# Shaping a nanobody against a PadR regulator

The target is a PadR-family transcriptional regulator from Acidobacteriota.

Target sequence: MEPLSEAVLFILLSLAEQPRHGYSILKDVEEMSAGRVLLSTGTLYGALRRLLEDRWIERVKQQDTTRGKVAYRLTGSGLTRVQHEMERMKHITRLARVRVAAKEA

Starting nanobody: DVQLVESGGGLVQPGGSLRLSCAYSGSVSGIIFLDWYRQAPGKERELVAGIYRLSSNYADSTNYADSVKGRFTISRDSAKNTVYLQMNSLKPEDTAVYYCNAIVFLRGLDYEYWGQGTQVTVSS

Predicted complex (target, then binder):
Amino acid sequence: MEPLSEAVLFILLSLAEQPRHGYSILKDVEEMSAGRVLLSTGTLYGALRRLLEDRWIERVKQQDTTRGKVAYRLTGSGLTRVQHEMERMKHITRLARVRVAAKEA
Amino acid sequence: DVQLVESGGGLVQPGGSLRLSCAYSGSVSGIIFLDWYRQAPGKERELVAGIYRLSSNYADSTNYADSVKGRFTISRDSAKNTVYLQMNSLKPEDTAVYYCNAIVFLRGLDYEYWGQGTQVTVSS
């Protein structure tokens, strides 16, 4: 399984917290990445299209709207994909700690 | 608001062809995705084909449901504010109401609009 790009990972993490519309995703990704990930509208919606096609996210209608306002949310398979990425990063971190400690010893 | 009006549906024999049109109007500058969905009797509405552009400098990107690849073609004429679905080699299982769908980004929010639908019937 190919690692997620940094931008895709932050998009999925943003949606793991709560359903969001596109502008909210952009702002949350910028905040979580401390300004390192700044998505244009085009880049965001290209990523969202691919995530929808992979069924890692889905559209949901917002409650209490009559204009068809929608948000995006993480699916069960999307959550599983994020969890696999988290396990990969945990492994890398454990390895790094061992190798760094050996160097300092 | 965006308005979507489908046309071009009808009755056709297996192996035949139809071209559906979806005229879109209103606040069209915010349209991100233009998609065709269909709903067969007793089934859930499903995506058939979609078209989108990442920015004004890029060509349109398209995607298709596996069941229609090689038979259906989505295209857009931006000068006429119209998206088309060319349906070739039609099969009885293509019988459905076909809907035009738009996702619009407006003032930081995402909105979904549907047309009224056009009936396609494939029968001998």
């Amino acid at each position: 399984m190919e690692p997620l790009s940094e931008a895709v990972l932050f998009i999925l993490l943003s949606l793991a917290e709560q359903p969001r519309h596109g502008y909210s995703i952009l702002k949350d990704v910028e905040e979580m990445s401390a300004g390192r990930v700044l998505l244009s509208t085009g880049t965001l919606y290209g990523a969202l299209r691919r995530l929808l096609e992979d069924r890692w996210i889905e559209r949901v209608k917002q409650q209490d709207t009559t204009r068809g306002k929608v948000a995006y949310r993480l699916t069960g398979s999307g959550l599983t994909r994020v969890q696999h990425e988290m396990e990969r990063m945990k492994h890398i971190t454990r390895l790094a700690r061992v190798r760094v400690a050996a160097k300092e010893a | 608001d965006v308005q979507l009006v489908e046309s071009g549906g009808g009755l056709v024999q297996p192996g035949g062809s139809l071209r559906l049109s979806c005229a879109y109007s209103g606040s069209v500058s915010g349209i991100i995705f233009l998609d065709w969905y269909r709903q067969a009797p007793g089934k859930e509405r499903e995506l058939v084909a979609g078209i989108y552009r990442l920015s004004s400098n890029y060509a349109d990107s398209t995607n298709y449901a596996d069941s229609v690849k090689g038979r259906f073609t989505i295209s857009r004429d931006s000068a006429k504010n119209t998206v088309y679905l060319q349906m070739n080699s039609l099969k009885p299982e293509d019988t459905a109401v076909y809907y035009c769908n738009a996702i619009v980004f407006l003032r930081g929010l995402d909105y979904e609009y549907w047309g009224q639908g056009t009936q396609v019937t494939v029968s001998s």

Both chains are numbered sequentially, without an antibody scheme. The target's site spans helical residues such as Y23, Y45 and R49, strand residues such as R59, and loop residues H21 and R67 to K69. Every structure and outcome here is a model's prediction; nothing was measured. Each step mutates the nanobody's running best and is compared with it.

## Step 1: L109G

L109, in CDR3, rests against target H21 and K69. Does L109G make the binder less effective?

Result: No, it is predicted to be more effective, and becomes the running best. Glycine only grazes those residues, so its backbone freedom may matter more than leucine's packing.

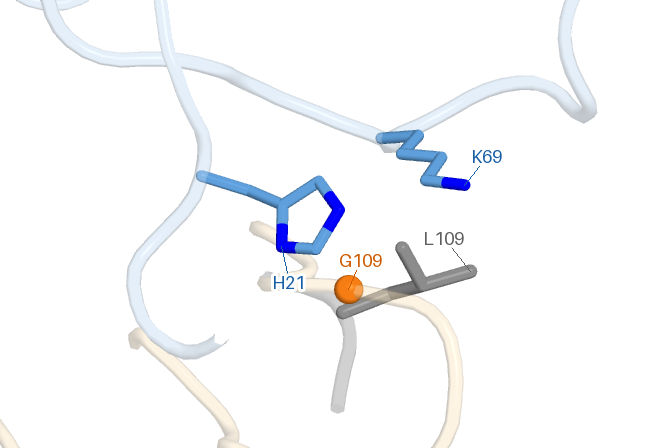
L109G beside target H21 and K69, with the old side chain gray, the new orange and target residues blue. Here and below, any dashes link polar atoms that lie close in one sampled model; the description keeps to bonds found in a majority of the models.

## Step 2: F33L/L54F

CDR1's F33 packs against target Y45 and R49; CDR2's L54 skims target G42 and G46. Does F33L/L54F hurt or help?

Result: It hurts predicted binding badly and is dropped. The model cannot place the nanobody reliably, and this step alone cannot assign the blame.

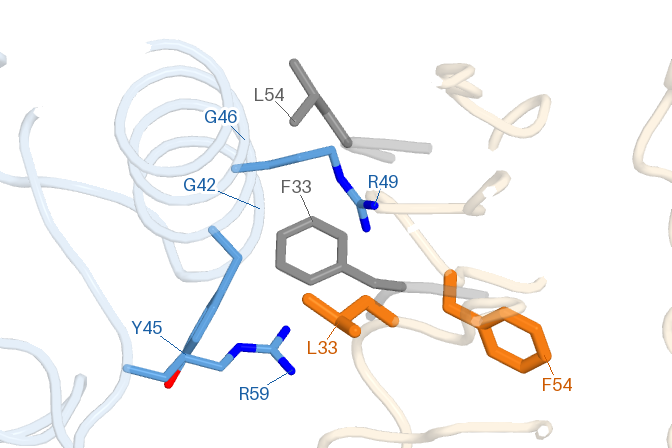
F33L/L54F with target G42, Y45, G46, R49 and R59.

## Step 3: R107H

CDR3's R107 has no lasting contact with the target. Is R107H an improvement or a liability?

Result: It is a predicted liability, so arginine stays. Histidine makes no stable contact either, leaving the decline unexplained.

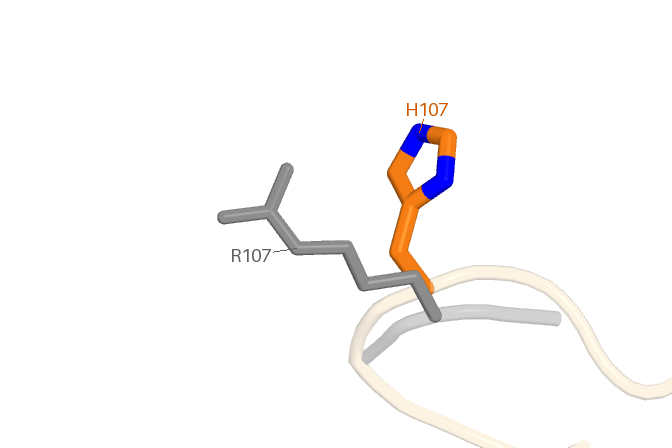
R107H, with no target residue near enough to draw.

## Step 4: F33L

F33 lies against target Y45 and R49. Does F33L alone damage the interface?

Result: Yes, predicted binding suffers severely, again without a trustworthy docked structure. This mutation suffices to explain step 2. A flat aromatic face probably suits the target's tyrosine ring and arginine better than branched leucine does. F33 stays.

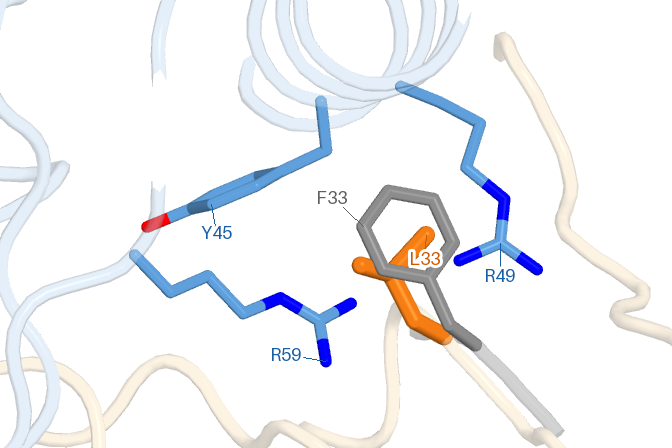
F33L with target Y45, R49 and R59.

## Step 5: Y52I

CDR2's Y52 leans on target G46 and R49. Would Y52I compromise the binder's hold?

Result: Unlikely; the modelled hold tightens, giving a new running best. I52 packs against target Y45 and R49, while framework Y37 gains a hydrogen bond to target R59 and framework N63 one to target R49. A compact hydrophobic side chain may let this face settle closer.

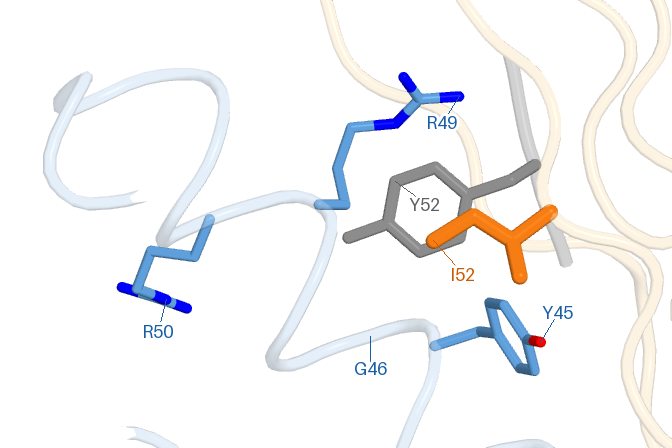
Y52I with target Y45, G46, R49 and R50.

## Step 6: I52F/G109L

I52 contacts target Y45 and R49, and G109 brushes target H21 and K69. Is I52F/G109L better, worse or a tie?

Result: Far worse in the prediction, and discarded. F52 meets target Y45 and G46 but leaves R49. L109 regains its packing, yet binder G108 loses a backbone hydrogen bond to target K69. Added bulk at either position could be responsible.

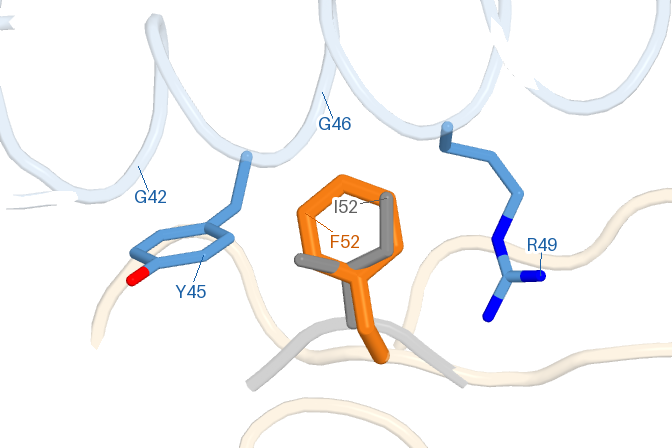
I52F with target G42, Y45, G46 and R49.

## Step 7: F105R/L106V

In CDR3, F105 nestles against target G22, Y23 and Y45, while L106 hardly reaches target H21 and Y23. Does F105R/L106V make the binder less effective?

Result: Yes, it is predicted to be less effective and is not kept. R105 trades that packing for a hydrogen bond to target T41, and V106 makes no lasting contact. Losing the ring is the likelier cause, though it is not isolated.

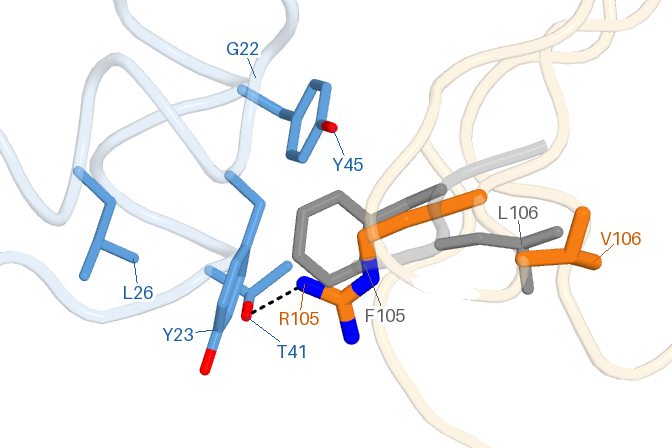
F105R/L106V with target G22, Y23, L26, T41 and Y45.

## Step 8: R107H/Y111E

In the running best, R107 now packs against and hydrogen-bonds to target Y23; CDR3's Y111 rests on target K69. Does R107H/Y111E hurt or help?

Result: It hurts greatly in the model and is dropped. E111 forms a salt bridge with target K69 and H107 moves to target R67, but binder F105 loses target G22 and Y45. The loop appears to shift, and its new polar contacts seem poor compensation.

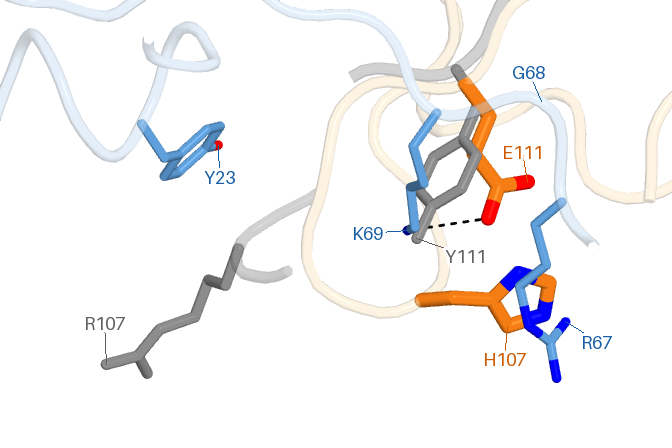
R107H/Y111E with target Y23, R67, G68 and K69.

## Step 9: G30S/G109L

CDR1's G30 has no regular target partner, and G109 just grazes target H21 and K69. Is G30S/G109L an improvement or a liability?

Result: A computed liability, so both glycines stay. S30 finds no partner. L109 packs against target H21 and K69, but contacts elsewhere disappear, including binder Y37's hydrogen bond to target R59.

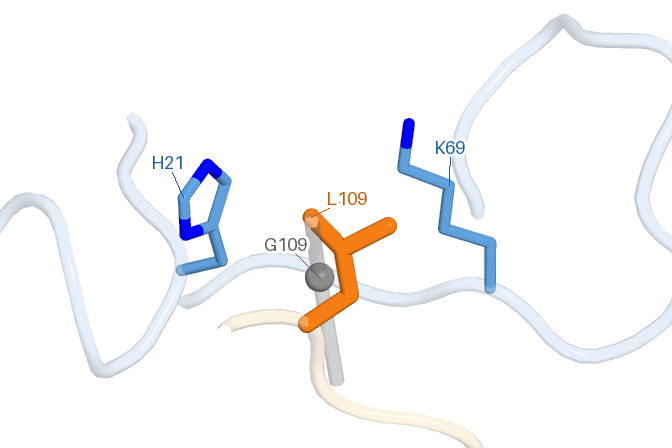
G109L with target H21 and K69.

## Step 10: G109L

G109 makes only glancing contact with target H21 and K69. Does G109L alone damage the interface?

Result: Yes, predicted binding suffers, and G109 stays. Leucine packs against both, but hydrogen bonds from binder G108 to target K69 and binder N63 to target R49 vanish. Glycine probably lets the loop seat better. Since this decline is smaller than step 6's, I52F likely added harm there.

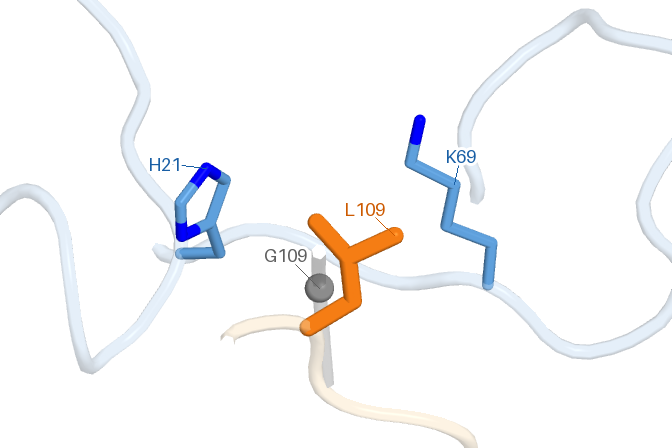
G109L beside target H21 and K69.

## Step 11: F33Y/G50S

F33 sits against target Y45 and R49, and CDR2's G50 lightly touches target R49. Would F33Y/G50S compromise the hold?

Result: Yes, the predicted hold deteriorates sharply, with no dependable placement, and the pair is dropped. Each mutation adds a hydroxyl where room may be scarce; their effects cannot be separated.

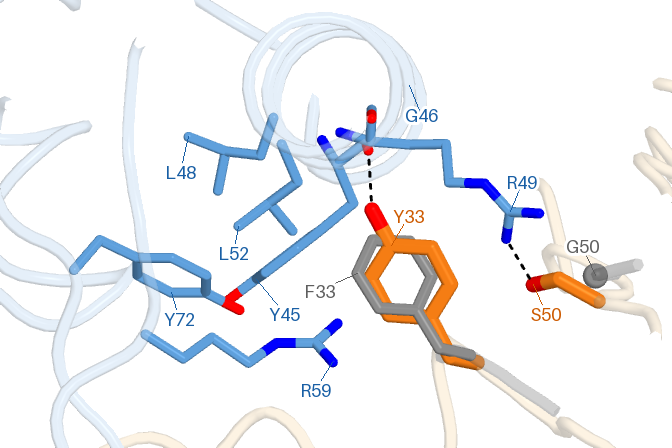
F33Y/G50S with target residues including Y45, R49 and R59.

## Step 12: I52N

I52 packs against target Y45 and R49. Is I52N better, worse or a tie?

Result: Much worse, the model predicts, so I52 stays. Asparagine only skims target Y45, G46 and R49, and binder Y37 loses its bond to target R59. Being smaller than tyrosine is apparently not enough: the position seems to need a nonpolar surface too.

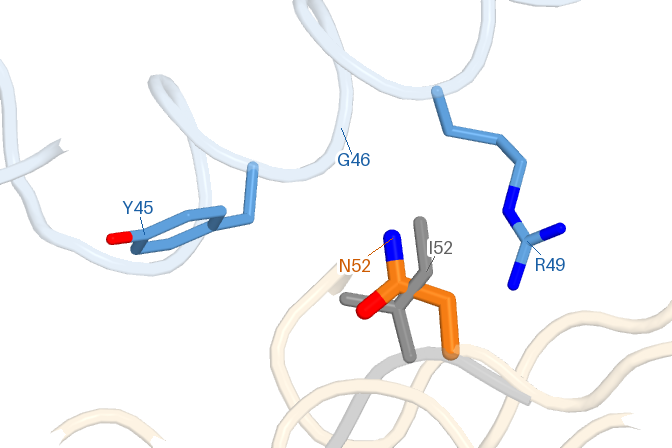
I52N with target Y45, G46 and R49.

## Step 13: I32V/R107H

CDR1's I32 contacts target T41 and Y45; R107 packs and hydrogen-bonds with target Y23. Does I32V/R107H make the binder less effective?

Result: No, it is predicted to be more effective and becomes the running best. V32 keeps target Y45, and H107 packs against target Y23 without the hydrogen bond. These contacts do not explain the gain. R107H alone was unfavorable before Y52I, so either I32V or the changed context may be responsible.

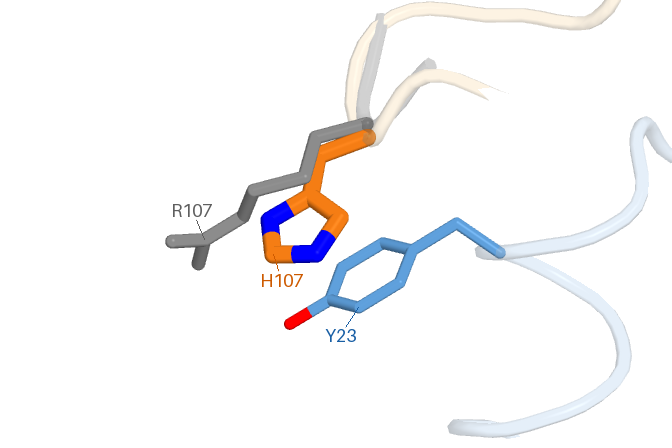
R107H beside target Y23.

## Step 14: L34M

CDR1's L34 makes no persistent target contact. Does L34M hurt or help?

Result: It hurts predicted binding and is dropped. M34 makes none either. This position usually faces the nanobody's core, so methionine may disturb the support for neighboring F33.

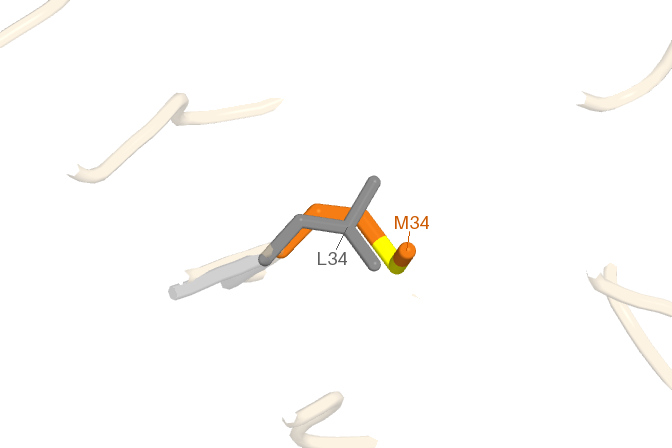
L34M, with no target residue close enough to show.

## Step 15: F105W/H107D

F105 now fits among target G22, Y23, L26, T41 and Y45, and H107 rests on target Y23. Is F105W/H107D an improvement or a liability?

Result: A major liability in the model, and not kept. W105 retains only target Y23 and T41, D107 loses contact, and binder D110 stops packing against target Y72. Tryptophan may be too large, though aspartate could share the blame.

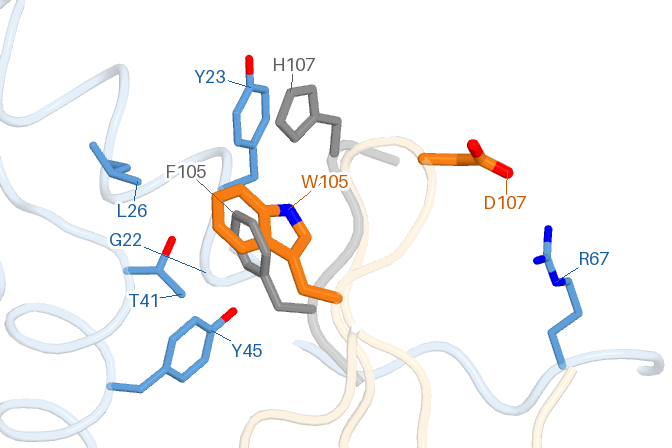
F105W/H107D with target G22, Y23, L26, T41, Y45 and R67.

## Step 16: L106A

L106 only brushes target H21 and Y23. Does L106A damage the interface?

Result: No, predicted binding holds about level, and the running best is unchanged. Alanine brushes the same residues, though binder F105 loses target G22. Leucine's bulk seems to contribute little.

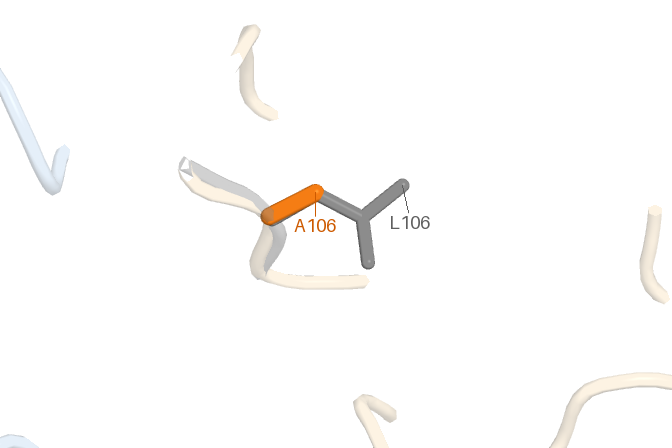
L106A, with no target residue within drawing distance.

## What this target wants

The overall best comes from step 13 and carries I32V/Y52I/R107H/L109G. It is predicted to bind far better than the start, with a confidently modelled interface.

Final nanobody: DVQLVESGGGLVQPGGSLRLSCAYSGSVSGIVFLDWYRQAPGKERELVAGIIRLSSNYADSTNYADSVKGRFTISRDSAKNTVYLQMNSLKPEDTAVYYCNAIVFLHGGDYEYWGQGTQVTVSS

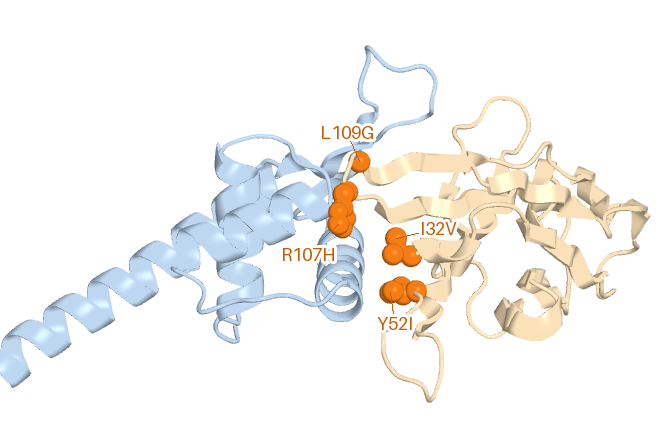
The final complex, with the target pale blue, the binder pale orange and changed side chains as orange spheres.

The predictions favor nonpolar packing around target Y45 and R49, with phenylalanine at binder position 33 and compact isoleucine at 52. In CDR3, they favor phenylalanine at 105, between target Y23 and Y45, and glycine at 109. V32 and H107 are supported only as a pair, while 106 tolerates alanine.

Polar contacts complete the modelled interface, although these positions were never varied. Binder D35 and D1 form salt bridges with target R49 and R67. Binder D110 hydrogen-bonds to target Y45, Y72 and the backbones of G22 and V70, and binder Y37 and N63 to target R59 and E53.

The predictions disfavor leucine at 33 or 109, methionine at 34, and aromatic bulk or asparagine at 52. They also caution against trading F105's packing for new polar contacts.